Shaping a nanobody against 2-oxoglutarate ferredoxin oxidoreductase subunit gamma

A tyrosine stands out among the aliphatic, polar and charged side chains on one helical face of the target, the gamma subunit of 2-oxoglutarate ferredoxin oxidoreductase from Eubacteriales. The binder is a nanobody that meets this face with its loops CDR1, CDR2 and CDR3. All structures and outcomes here are a structural model's predictions, plausible but untested by experiment.

Target sequence: MLKEFRLSGTGGQGIILAAILLAEGATRQGLNVVQTQSYGPEARGGASKAEVKISDEPIDYPKVEMPELLLALSQEAYDKYHNSVQERGIIIVDEDLVPHTVNTNCQLFKIPFTRLAKENIGKEIVTNIVALGAIAALTKELDSTSILEALQQRIPSHLLDINLDAYNLGYKQGVQAYAQSQTFTRLEQNSQ

Starting nanobody: EVQLVESGGGLVQAGGSLRLSCAASGRTSLLNWMGWFRQAPGKERTFVARIDLVLGTTYYADSVKGRFTISRDNAKNTVYLQMNSLKPEDTAIYYCAAGWEITPKFPKEYWGQGTQVTVSS

This is the structural model for those sequences.
């Protein structure tokens, strides 16, 4: 098993933390993990990415070239990276911040991460943790207990509760999004 | 923070029916499940029924299967317990409960104040 993730958007510090938590969670599961990050020194829009590989075998090549899962929290990130996702891959976008998407063979999930963080949690700064929860819900190889333990270890204790709420909200949204995609697929198959 | 308010309890004769309601308010978007527990006099609180708020799956205690039905109204953040064919042993305080639980290690649960159900013979 090998899974490759690319998390991208604005506010690179938030994307990097989400990737670190994903990687540390996978490490706690006993998986082999490589986590990398890249800032383009020539980047104009503040776009950033962080990447994670997880495997049950040693990882010899650290770069992510064609991820199975792309998170894009900005239109610029979506435009830059959507074409590099594997054919049956997953693309997750912030529904409000990525208003323009193209047809694709990927599974596309639109979740209003920023709006959910602001309105349901009360803090936009946890948008990345809402997104992490959704990634975990859509990735069967990830164990939420392990990710939440990593979160508990890394987040200051007085901020732990709001981040747990953010993770749960994102996880719930991911489960709902997947279930809705299966319902539409079934209805389309039955009507044709 | 979530608040749960039960209603619909009361006195009913054996064989009768009651419908309990539980209205959730506050940060209800965090909830993954809602359900009912009951506590008979001198006994511990026991599970009755619950509904998964994401997938809609329902679960029942064996003692109430076929007699009780849990349902929800998504628009009102309200869960119902339809109790049919009531027996004196169903007499208890019925508590609404809700929460999220991705893993047993990090549970978060909310509880209502309870509503009395009394079934006379």
């Amino acid at each position: 098993m090998l899974k490759e993730f690319r998390l991208s958007g604005t506010g690179g510090q938030g994307i990097i933390l989400a990737a670190i938590l994903l990687a540390e969670g996978a490490t706690r599961q006993g998986l082999n993990v490589v986590q990398t990050q890249s800032y383009g020194p020539e980047a104009r829009g503040g776009a950033s990415k962080a990447e994670v590989k997880i495997s049950d075998e040693p990882i010899d090549y650290p770069k992510v070239e064609m991820p199975e899962l792309l998170l894009a929290l900005s239109q610029e990130a979506y435009d830059k990276y959507h074409n590099s996702v594997q054919e049956r891959g997953i693309i997750i976008v912030d529904e409000d911040l990525v208003p323009h998407t193209v047809n694709t063979n990927c599974q596309l999930f639109k979740i209003p991460f920023t709006r959910l963080a602001k309105e349901n949690i009360g803090k936009e700064i946890v948008t990345n943790i809402v997104a992490l929860g959704a990634i975990a819900a859509l990735t069967k190889e990830l164990d939420s207990t392990s990710i939440l333990e990593a979160l508990q270890q890394r987040i200051p204790s007085h901020l732990l509760d709001i981040n747990l709420d953010a993770y749960n909200l994102g996880y719930k949204q991911g489960v709902q999004a997947y279930a809705q995609s299966q319902t539409f697929t079934r209805l389309e198959q039955n009507s044709q | 923070e979530v608040q749960l308010v039960e209603s619909g309890g009361g006195l009913v004769q054996a064989g009768g029916s009651l419908r309990l309601s539980c209205a959730a308010s506050g940060r209800t978007s965090l909830l993954n499940w809602m359900g009912w527990f009951r506590q008979a006099p001198g006994k511990e609180r026991t599970f009755v029924a619950r509904i998964d708020l994401v997938l809609g799956t329902t679960y029942y205690a064996d003692s109430v299967k076929g007699r009780f039905t849990i349902s929800r109204d998504n628009a009102k953040n309200t869960v119902y317990l339809q109790m049919n064919s009531l027996k004196p042993e169903d007499t208890a305080i019925y508590y609404c409960a809700a929460g999220w639980e991705i893993t047993p290690k990090f549970p978060k649960e909310y509880w209502g104040q309870g509503t009395q159900v009394t079934v006379s013979s």

Numbering runs sequentially along each chain and follows no antibody scheme. The tyrosine, Tyr171, initially lies against the binder's Ile102. Each step makes one or more replacements in the template, meaning the best design so far.

Step 1. In CDR1, the binder's Ser29 hydrogen-bonds to target Asn120 and, through its backbone, to Lys172. Would S29A be expected to strengthen the binder's grip on the target?

Result: Yes, it strengthens predicted binding, and S29A enters the template. Alanine keeps the backbone bond and gives up the one to Asn120. The serine's hydrogen bond may not repay the cost of taking its hydroxyl out of water.

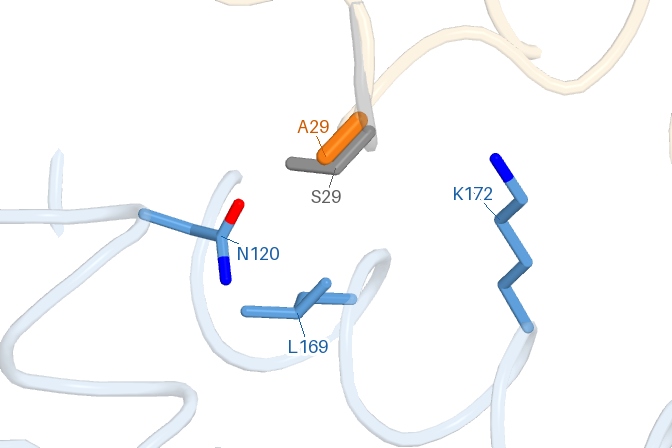
S29A, with the old side chain in gray, the new one in orange, and target Asn120, Leu169 and Lys172 in blue. Dashes in these pictures mark polar contacts in a single prediction; the text goes by what most predictions agree on, which may be fewer bonds.

Step 2. The binder's Arg27 hydrogen-bonds to the backbone of target Ile121 and forms a salt bridge with Asp165, while its Val54 rests against target Lys172, Val175 and Gln176. Would the variant with R27F and V54M hurt the modelled grip?

Result: Yes, it would greatly weaken predicted binding, and the template stands. The binder can no longer be placed reliably. Losing arginine's charge is a plausible cause, but the longer side chain at 54 could share the blame.

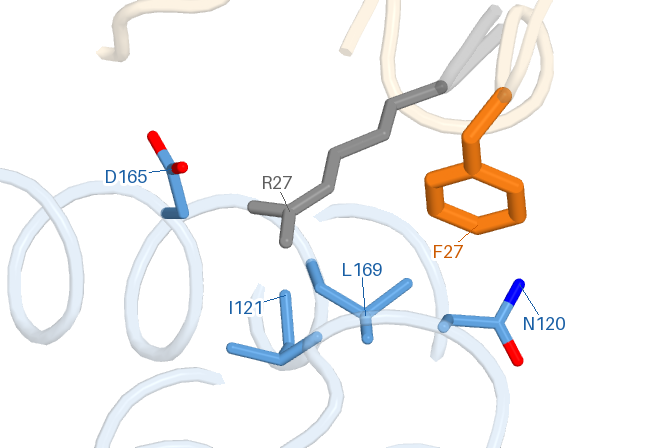
R27F beside target Asn120, Ile121, Asp165 and Leu169.

Step 3. In CDR3, the binder's Phe106 nestles among target Leu148, Glu149, Gln152 and Leu164. Does F106L make the computed association less stable?

Result: Yes, association is predicted to become far less stable, so Phe106 stays. No trustworthy binding arrangement emerges. Leucine is also hydrophobic, which suggests that this patch needs the size or flat shape of the ring.

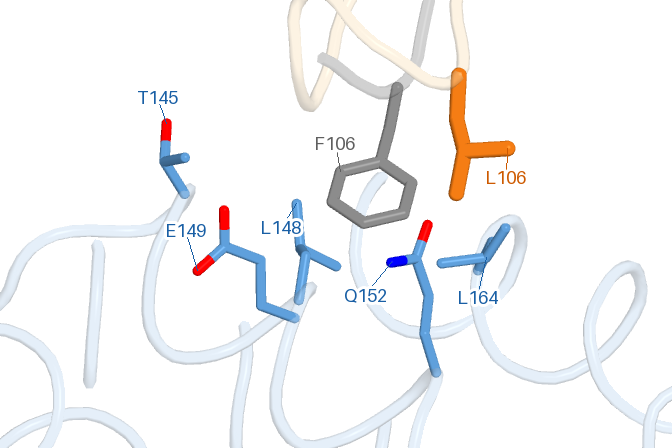
F106L among target Thr145, Leu148, Glu149, Gln152 and Leu164.

Step 4. The binder's neighbouring Pro107 has no lasting contact with the target. Would P107N strengthen the predicted grip?

Result: Yes, it strengthens modelled binding, and P107N is carried forward. Asparagine makes no lasting contact either. However, binder Ile102 now reaches target Leu148, while binder Lys105 and Phe106 let go of target Thr145 and Gln152, respectively. Freeing the backbone from proline's ring may let CDR3 settle differently.

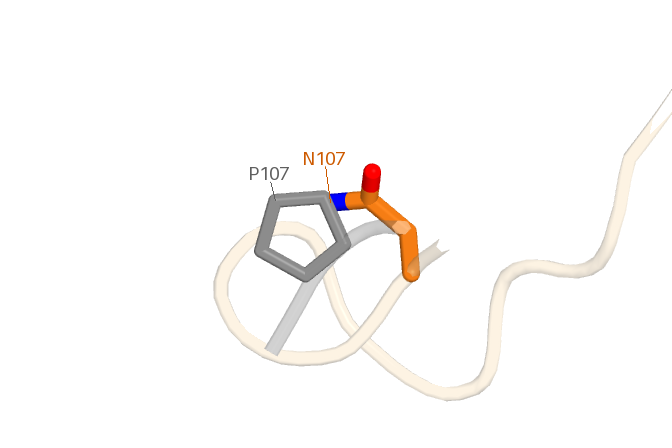
P107N, with no target residue near enough to draw.

Step 5. The binder's Arg27 holds target Ile121 and Asp165, and its Lys105 forms a salt bridge with target Glu149. Would the variant with R27L and K105F be expected to hurt the grip?

Result: Yes, it would sharply weaken computed binding, and the template is unchanged. The binder shifts, with Leu27 only grazing target Asn120 and Phe105 finding no stable partner. Binder Asn32 gains a hydrogen bond to target Asn168, but binder Leu30 leaves target Leu169. Removing positive charges that face acidic residues probably explains the loss, though neither replacement is tested alone.

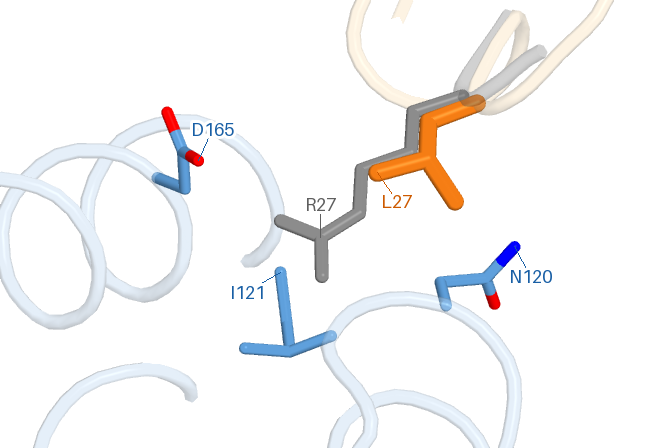
R27L near target Asn120, Ile121 and Asp165.

Step 6. In CDR2, the binder's Val54 lies against target Lys172, Val175 and Gln176, and its Leu55 brushes target Val175 and Ala179. Do V54I and L55G make the modelled association less stable?

Result: Yes, predicted association becomes less stable, and neither is kept. Ile54 retains Lys172 and Gln176 but misses Val175, and Gly55 makes no regular contact. Uncovering the target's hydrophobic Val175 is a likely cost of the pair.

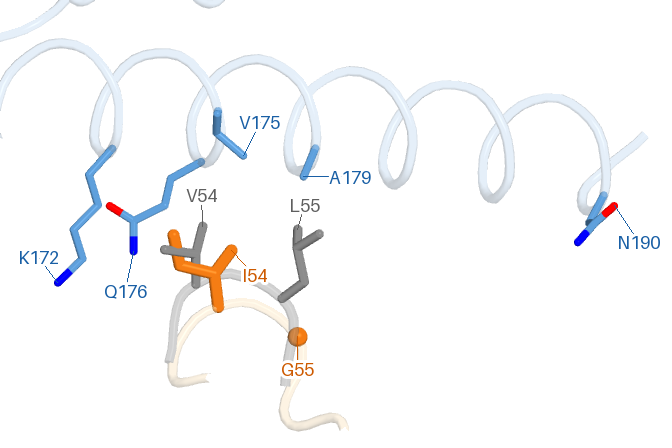
V54I and L55G with target Lys172, Val175, Gln176 and Ala179.

Step 7. The binder's Leu31 hydrogen-bonds through its backbone to target Lys172, and its Trp100 covers target Leu164 and Asn168. Would L31W with W100K strengthen the computed grip?

Result: No, predicted binding stays roughly where it was, and the template remains. Trp31 keeps the backbone bond. As the binder shifts, Lys100 forms a salt bridge with target Asp165, while binder Arg27 loses its own bridge to that residue. Hydrogen bonds to target Asn168 and Gln176 also appear. The gains and losses may simply cancel.

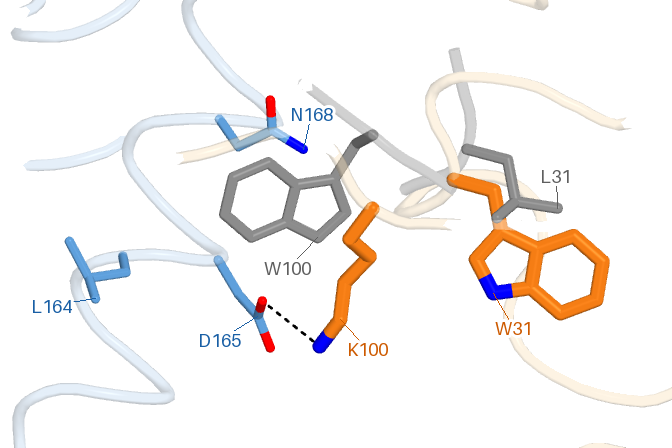
W100K and L31W with target Leu164, Asp165 and Asn168.

Step 8. The binder's Arg50, in CDR2, has no persistent partner on the target. Would the R50H variant hurt the predicted grip?

Result: Yes, it would weaken modelled binding, so Arg50 stays. Histidine has no persistent partner either, and the contacts do not explain the loss.

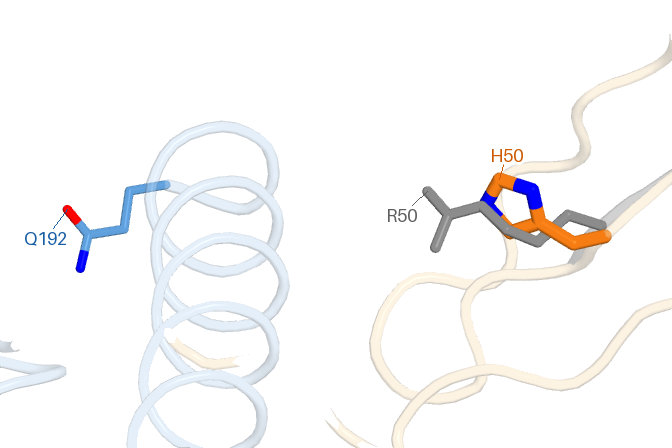
R50H with target Gln192.

Step 9. The binder's Leu30 sits against target Asp165 and Leu169, with a backbone hydrogen bond to Asn168. Its Thr57 just skims target Asn190. Do L30E and T57F make the computed association less stable?

Result: Yes, association is predicted to become much less stable, and both are discarded. The variant has no dependable position on the target. Glutamate at 30 would put a negative charge beside Asp165, so repulsion is a reasonable suspect, although Phe57 may contribute.

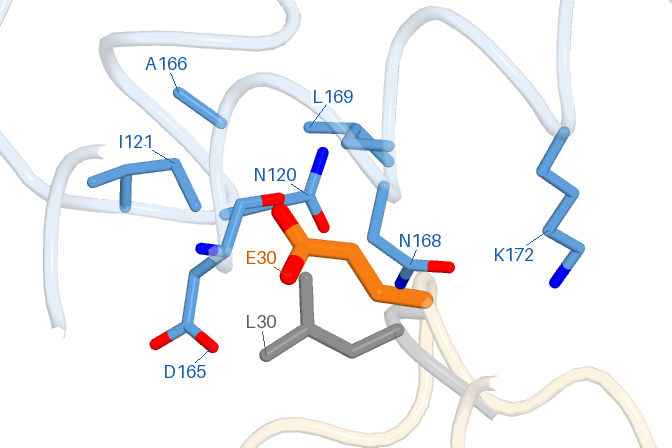
L30E, overlaid on the earlier design's pose, near target Asp165, Asn168, Leu169 and Lys172.

Step 10. The binder's Lys105 pairs with target Glu149, and its Phe106 contacts target Thr145, Leu148, Glu149 and Leu164. Would K105I with F106N be expected to strengthen the grip?

Result: No, it severely weakens the predicted grip, and the template stands. No convincing docked arrangement is found. The pair removes both a charge and a ring, and step 3 suggests that losing the ring could be enough.

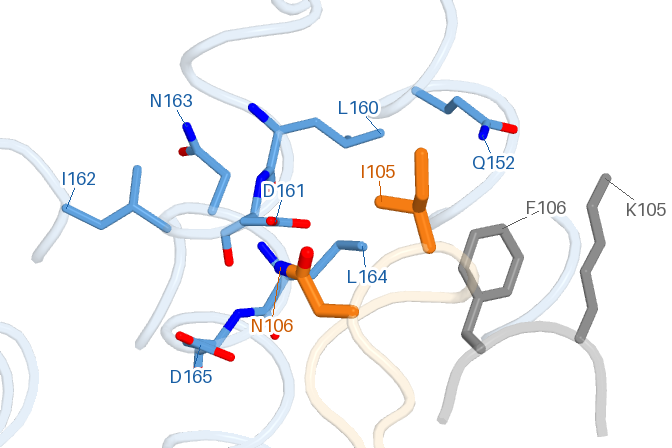
F106N and K105I, overlaid on the earlier design's pose, with target Gln152, Asp161, Leu164 and Asp165.

Step 11. The binder's Thr57 and Tyr59 lightly touch target Asn190, and Tyr59 also brushes target Gln192. Would the variant with T57G and Y59E hurt the modelled grip?

Result: No, it is predicted to improve it, and both join the template. Neither new residue holds the target. Elsewhere, binder Asn32 hydrogen-bonds to target Asn168, the backbone of binder Val54 bonds to target Gln176, and binder Leu55 settles onto target Val175. Shedding glancing contacts with the target's C-terminal end may let CDR2 sit better, but the credit cannot be divided.

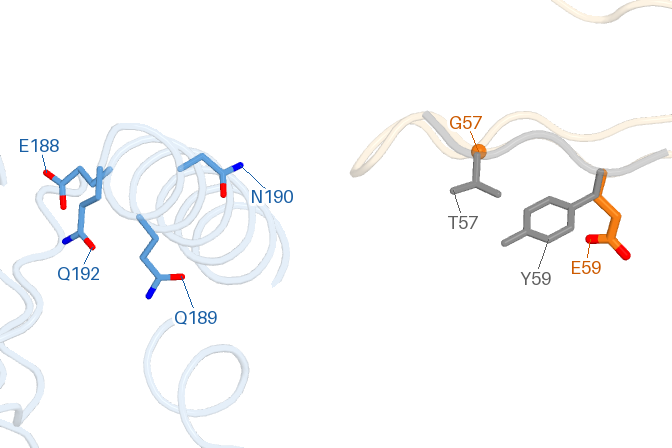
Y59E and T57G with target Glu188, Gln189, Asn190 and Gln192.

Step 12. The binder's Leu55 now leans on target Val175. Does L55E make the predicted association less stable?

Result: Yes, computed association becomes less stable, and Leu55 is retained. Glutamate still lies against Val175, but a valine offers its charge no partner, so the same contact is probably worth less.

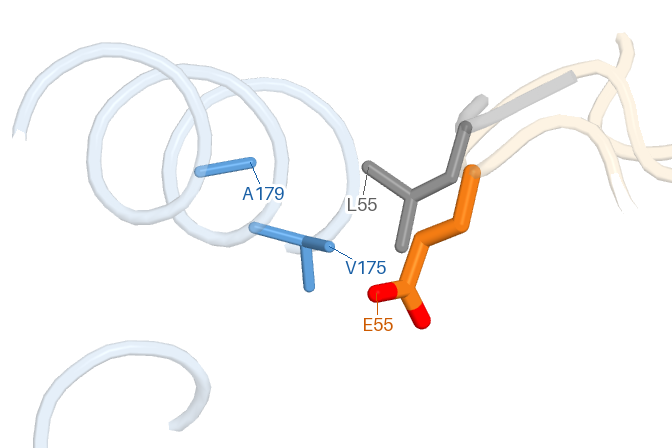
L55E beside target Val175 and Ala179.

Step 13. The binder's Phe106 presses against target Leu148, Glu149 and Leu164. Would F106I strengthen the modelled grip?

Result: No, it greatly weakens the predicted grip, and Phe106 stays. Isoleucine reaches only Leu148, and binder Lys105 loses its salt bridge to target Glu149. Together with F106L, this suggests that a smaller aliphatic side chain cannot span the patch. The ring may also help position the neighbouring lysine.

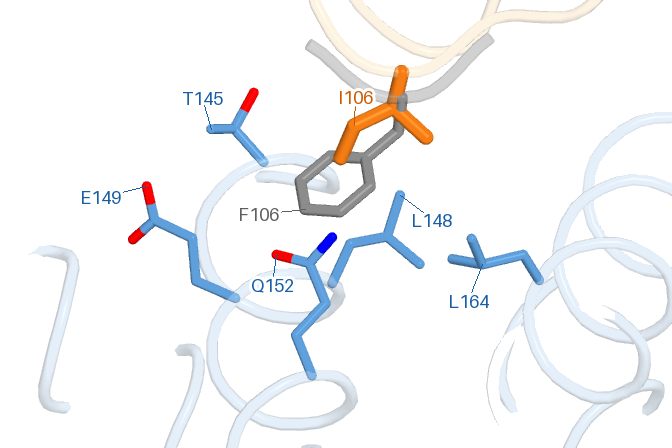
F106I among target Thr145, Leu148, Glu149, Gln152 and Leu164.

Step 14. The binder's Leu31 meets target Lys172 only through a backbone hydrogen bond. Would the L31Y variant hurt the computed grip?

Result: Yes, it would weaken predicted binding, so the template keeps leucine. The backbone bond survives, and binder Trp100 gains a hydrogen bond to target Asp165, while binder Val54 loses its bond to target Gln176. The side chain's effect appears indirect, perhaps acting through loop shape.

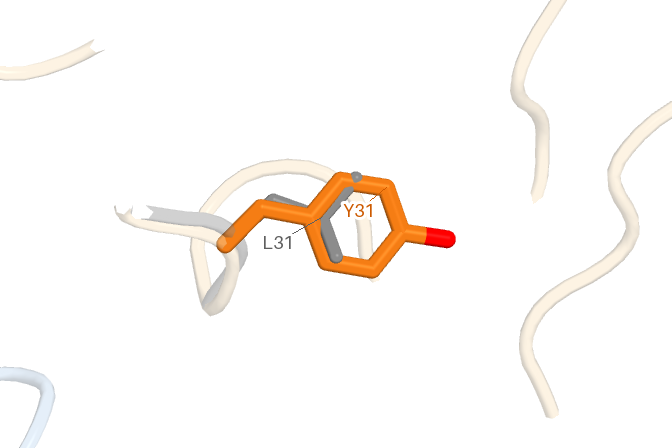
L31Y, with no target residue close enough to show.

Step 15. The binder's Leu30 touches target Asp165 and Leu169 and bonds through its backbone to Asn168. Its Trp100 lies over target Leu164 and Asn168. Do L30H and W100T make the modelled association less stable?

Result: No, predicted association becomes more stable, and both enter the template. His30 hydrogen-bonds to Asp165 and fits against it, Asn168 and Leu169, while Thr100 scarcely reaches Asn168. Binder Arg27 gains a salt bridge to target Asp161 and contact with Ile162, and binder Ala29 meets target Leu169. The hydrogen bonds from binder Arg27 to target Ile121 and from binder Asn32 to target Asn168 are lost. Histidine may suit the acidic neighbour while threonine frees room, though their effects cannot be separated.

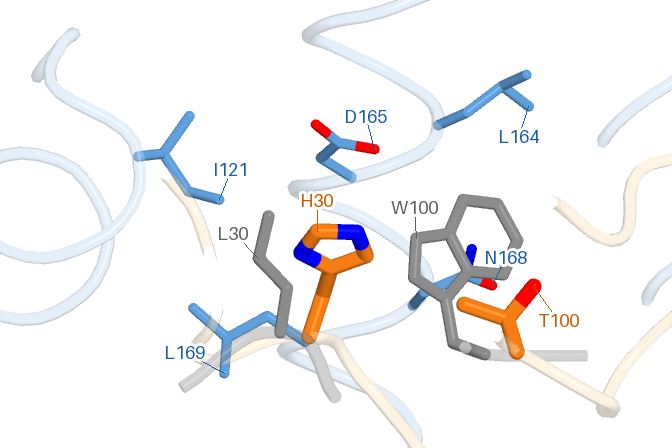
L30H and W100T with target Ile121, Leu164, Asp165, Asn168 and Leu169.

Step 16. The binder's Ala29 tucks against target Asn120 and Leu169, its backbone bonded to Lys172. Would A29W be expected to strengthen the grip?

Result: No, it weakens the computed grip by a wide margin, and Ala29 stays. Tryptophan spreads over target Asn120, Ile121, Asp165 and Leu169 and bonds to the backbone of Asn120, but loses the Lys172 bond. Despite touching more of the target, its bulk probably pushes CDR1 out of a close fit.

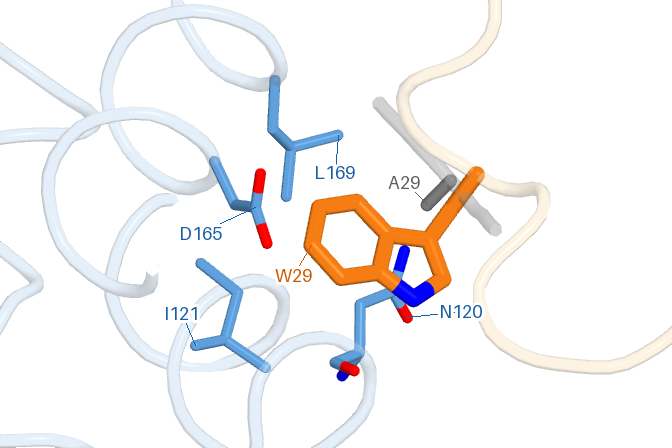
A29W with target Asn120, Ile121, Asp165 and Leu169.

Step 17. The binder's Ala29 still meets target Asn120, Leu169 and Lys172, while its Leu53 only grazes target Lys172 and Gln176. Would the variant with A29S and L53F hurt the predicted grip?

Result: Yes, it would weaken modelled binding, and neither is adopted. Ser29 keeps alanine's contacts and restores the hydrogen bond to Asn120, and the backbone of Phe53 bonds to Gln176. Binder Thr103 moves from target Leu148 to Thr145. The outcome agrees with the preference for alanine in step 1, although Phe53 may also matter.

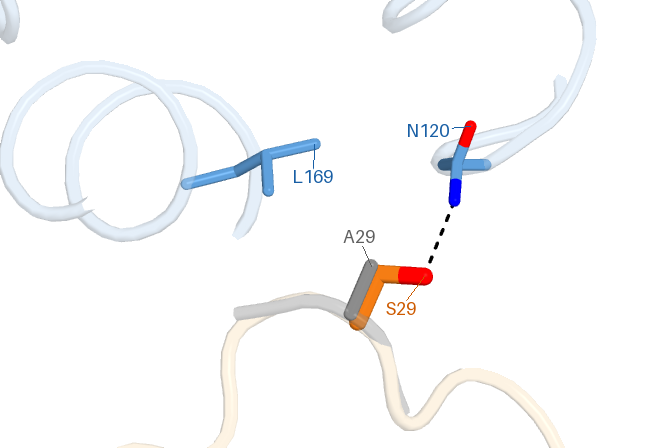
A29S beside target Asn120 and Leu169.

Step 18. The binder's Leu31 retains its backbone hydrogen bond to target Lys172. Does L31V make the computed association less stable?

Result: Yes, predicted association becomes less stable, and Leu31 remains. Valine preserves that bond, but binder Lys108 loses its hydrogen bond to the backbone of target Asp161 and its contact with Leu164. As with tyrosine, the changes appear elsewhere, suggesting that leucine helps arrange the loops.

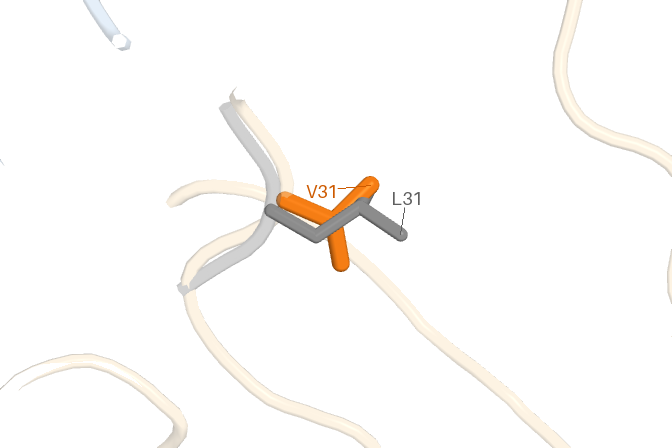
L31V, with no target residue within drawing distance.

The best design overall is the template from step 15, carrying S29A, L30H, T57G, Y59E, W100T and P107N. It is predicted to bind far better than the starting nanobody, and its interface is modelled with confidence.

Final nanobody: EVQLVESGGGLVQAGGSLRLSCAASGRTAHLNWMGWFRQAPGKERTFVARIDLVLGGTEYADSVKGRFTISRDNAKNTVYLQMNSLKPEDTAIYYCAAGTEITPKFNKEYWGQGTQVTVSS

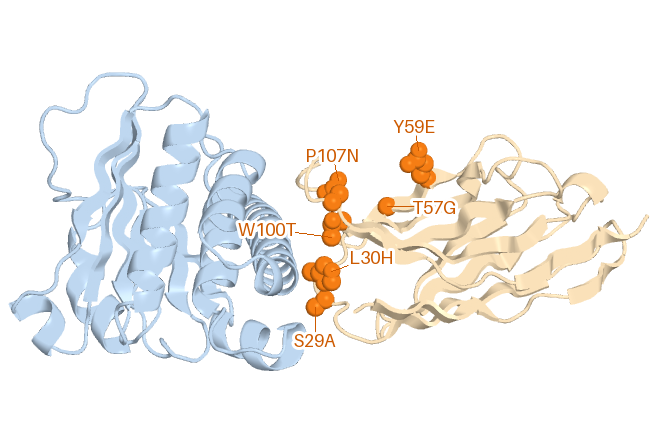
The whole final complex, with the target in pale blue, the binder in pale orange, and side chains that differ from the start as orange spheres.

Against this target, the predictions favor an aromatic anchor supported by positive charges. The binder's Phe106 spans target Leu148 and Leu164, and neither leucine nor isoleucine substitutes for it. Binder Lys105 pairs with target Glu149, and binder Arg27 and Lys108 with target Asp161 and Asp165. Binder Ile102 covers target Tyr171, although it and Lys108 are never varied.

In CDR1, the predictions favor a small, nonpolar alanine at 29 and leucine at 31, whose backbones bond to target Lys172. They also favor histidine at 30 when accompanied by threonine at 100. In CDR2, they favor hydrophobic Val54 and Leu55 over target Val175. Away from direct contact, they prefer binder Arg50, Asn107, and Gly57 paired with Glu59. They argue against bulk at 29, acidic side chains at 55 and probably 30, hydrophobic replacements for the charges at 27 and 105 (tried only in combinations), and loss of the ring at 106.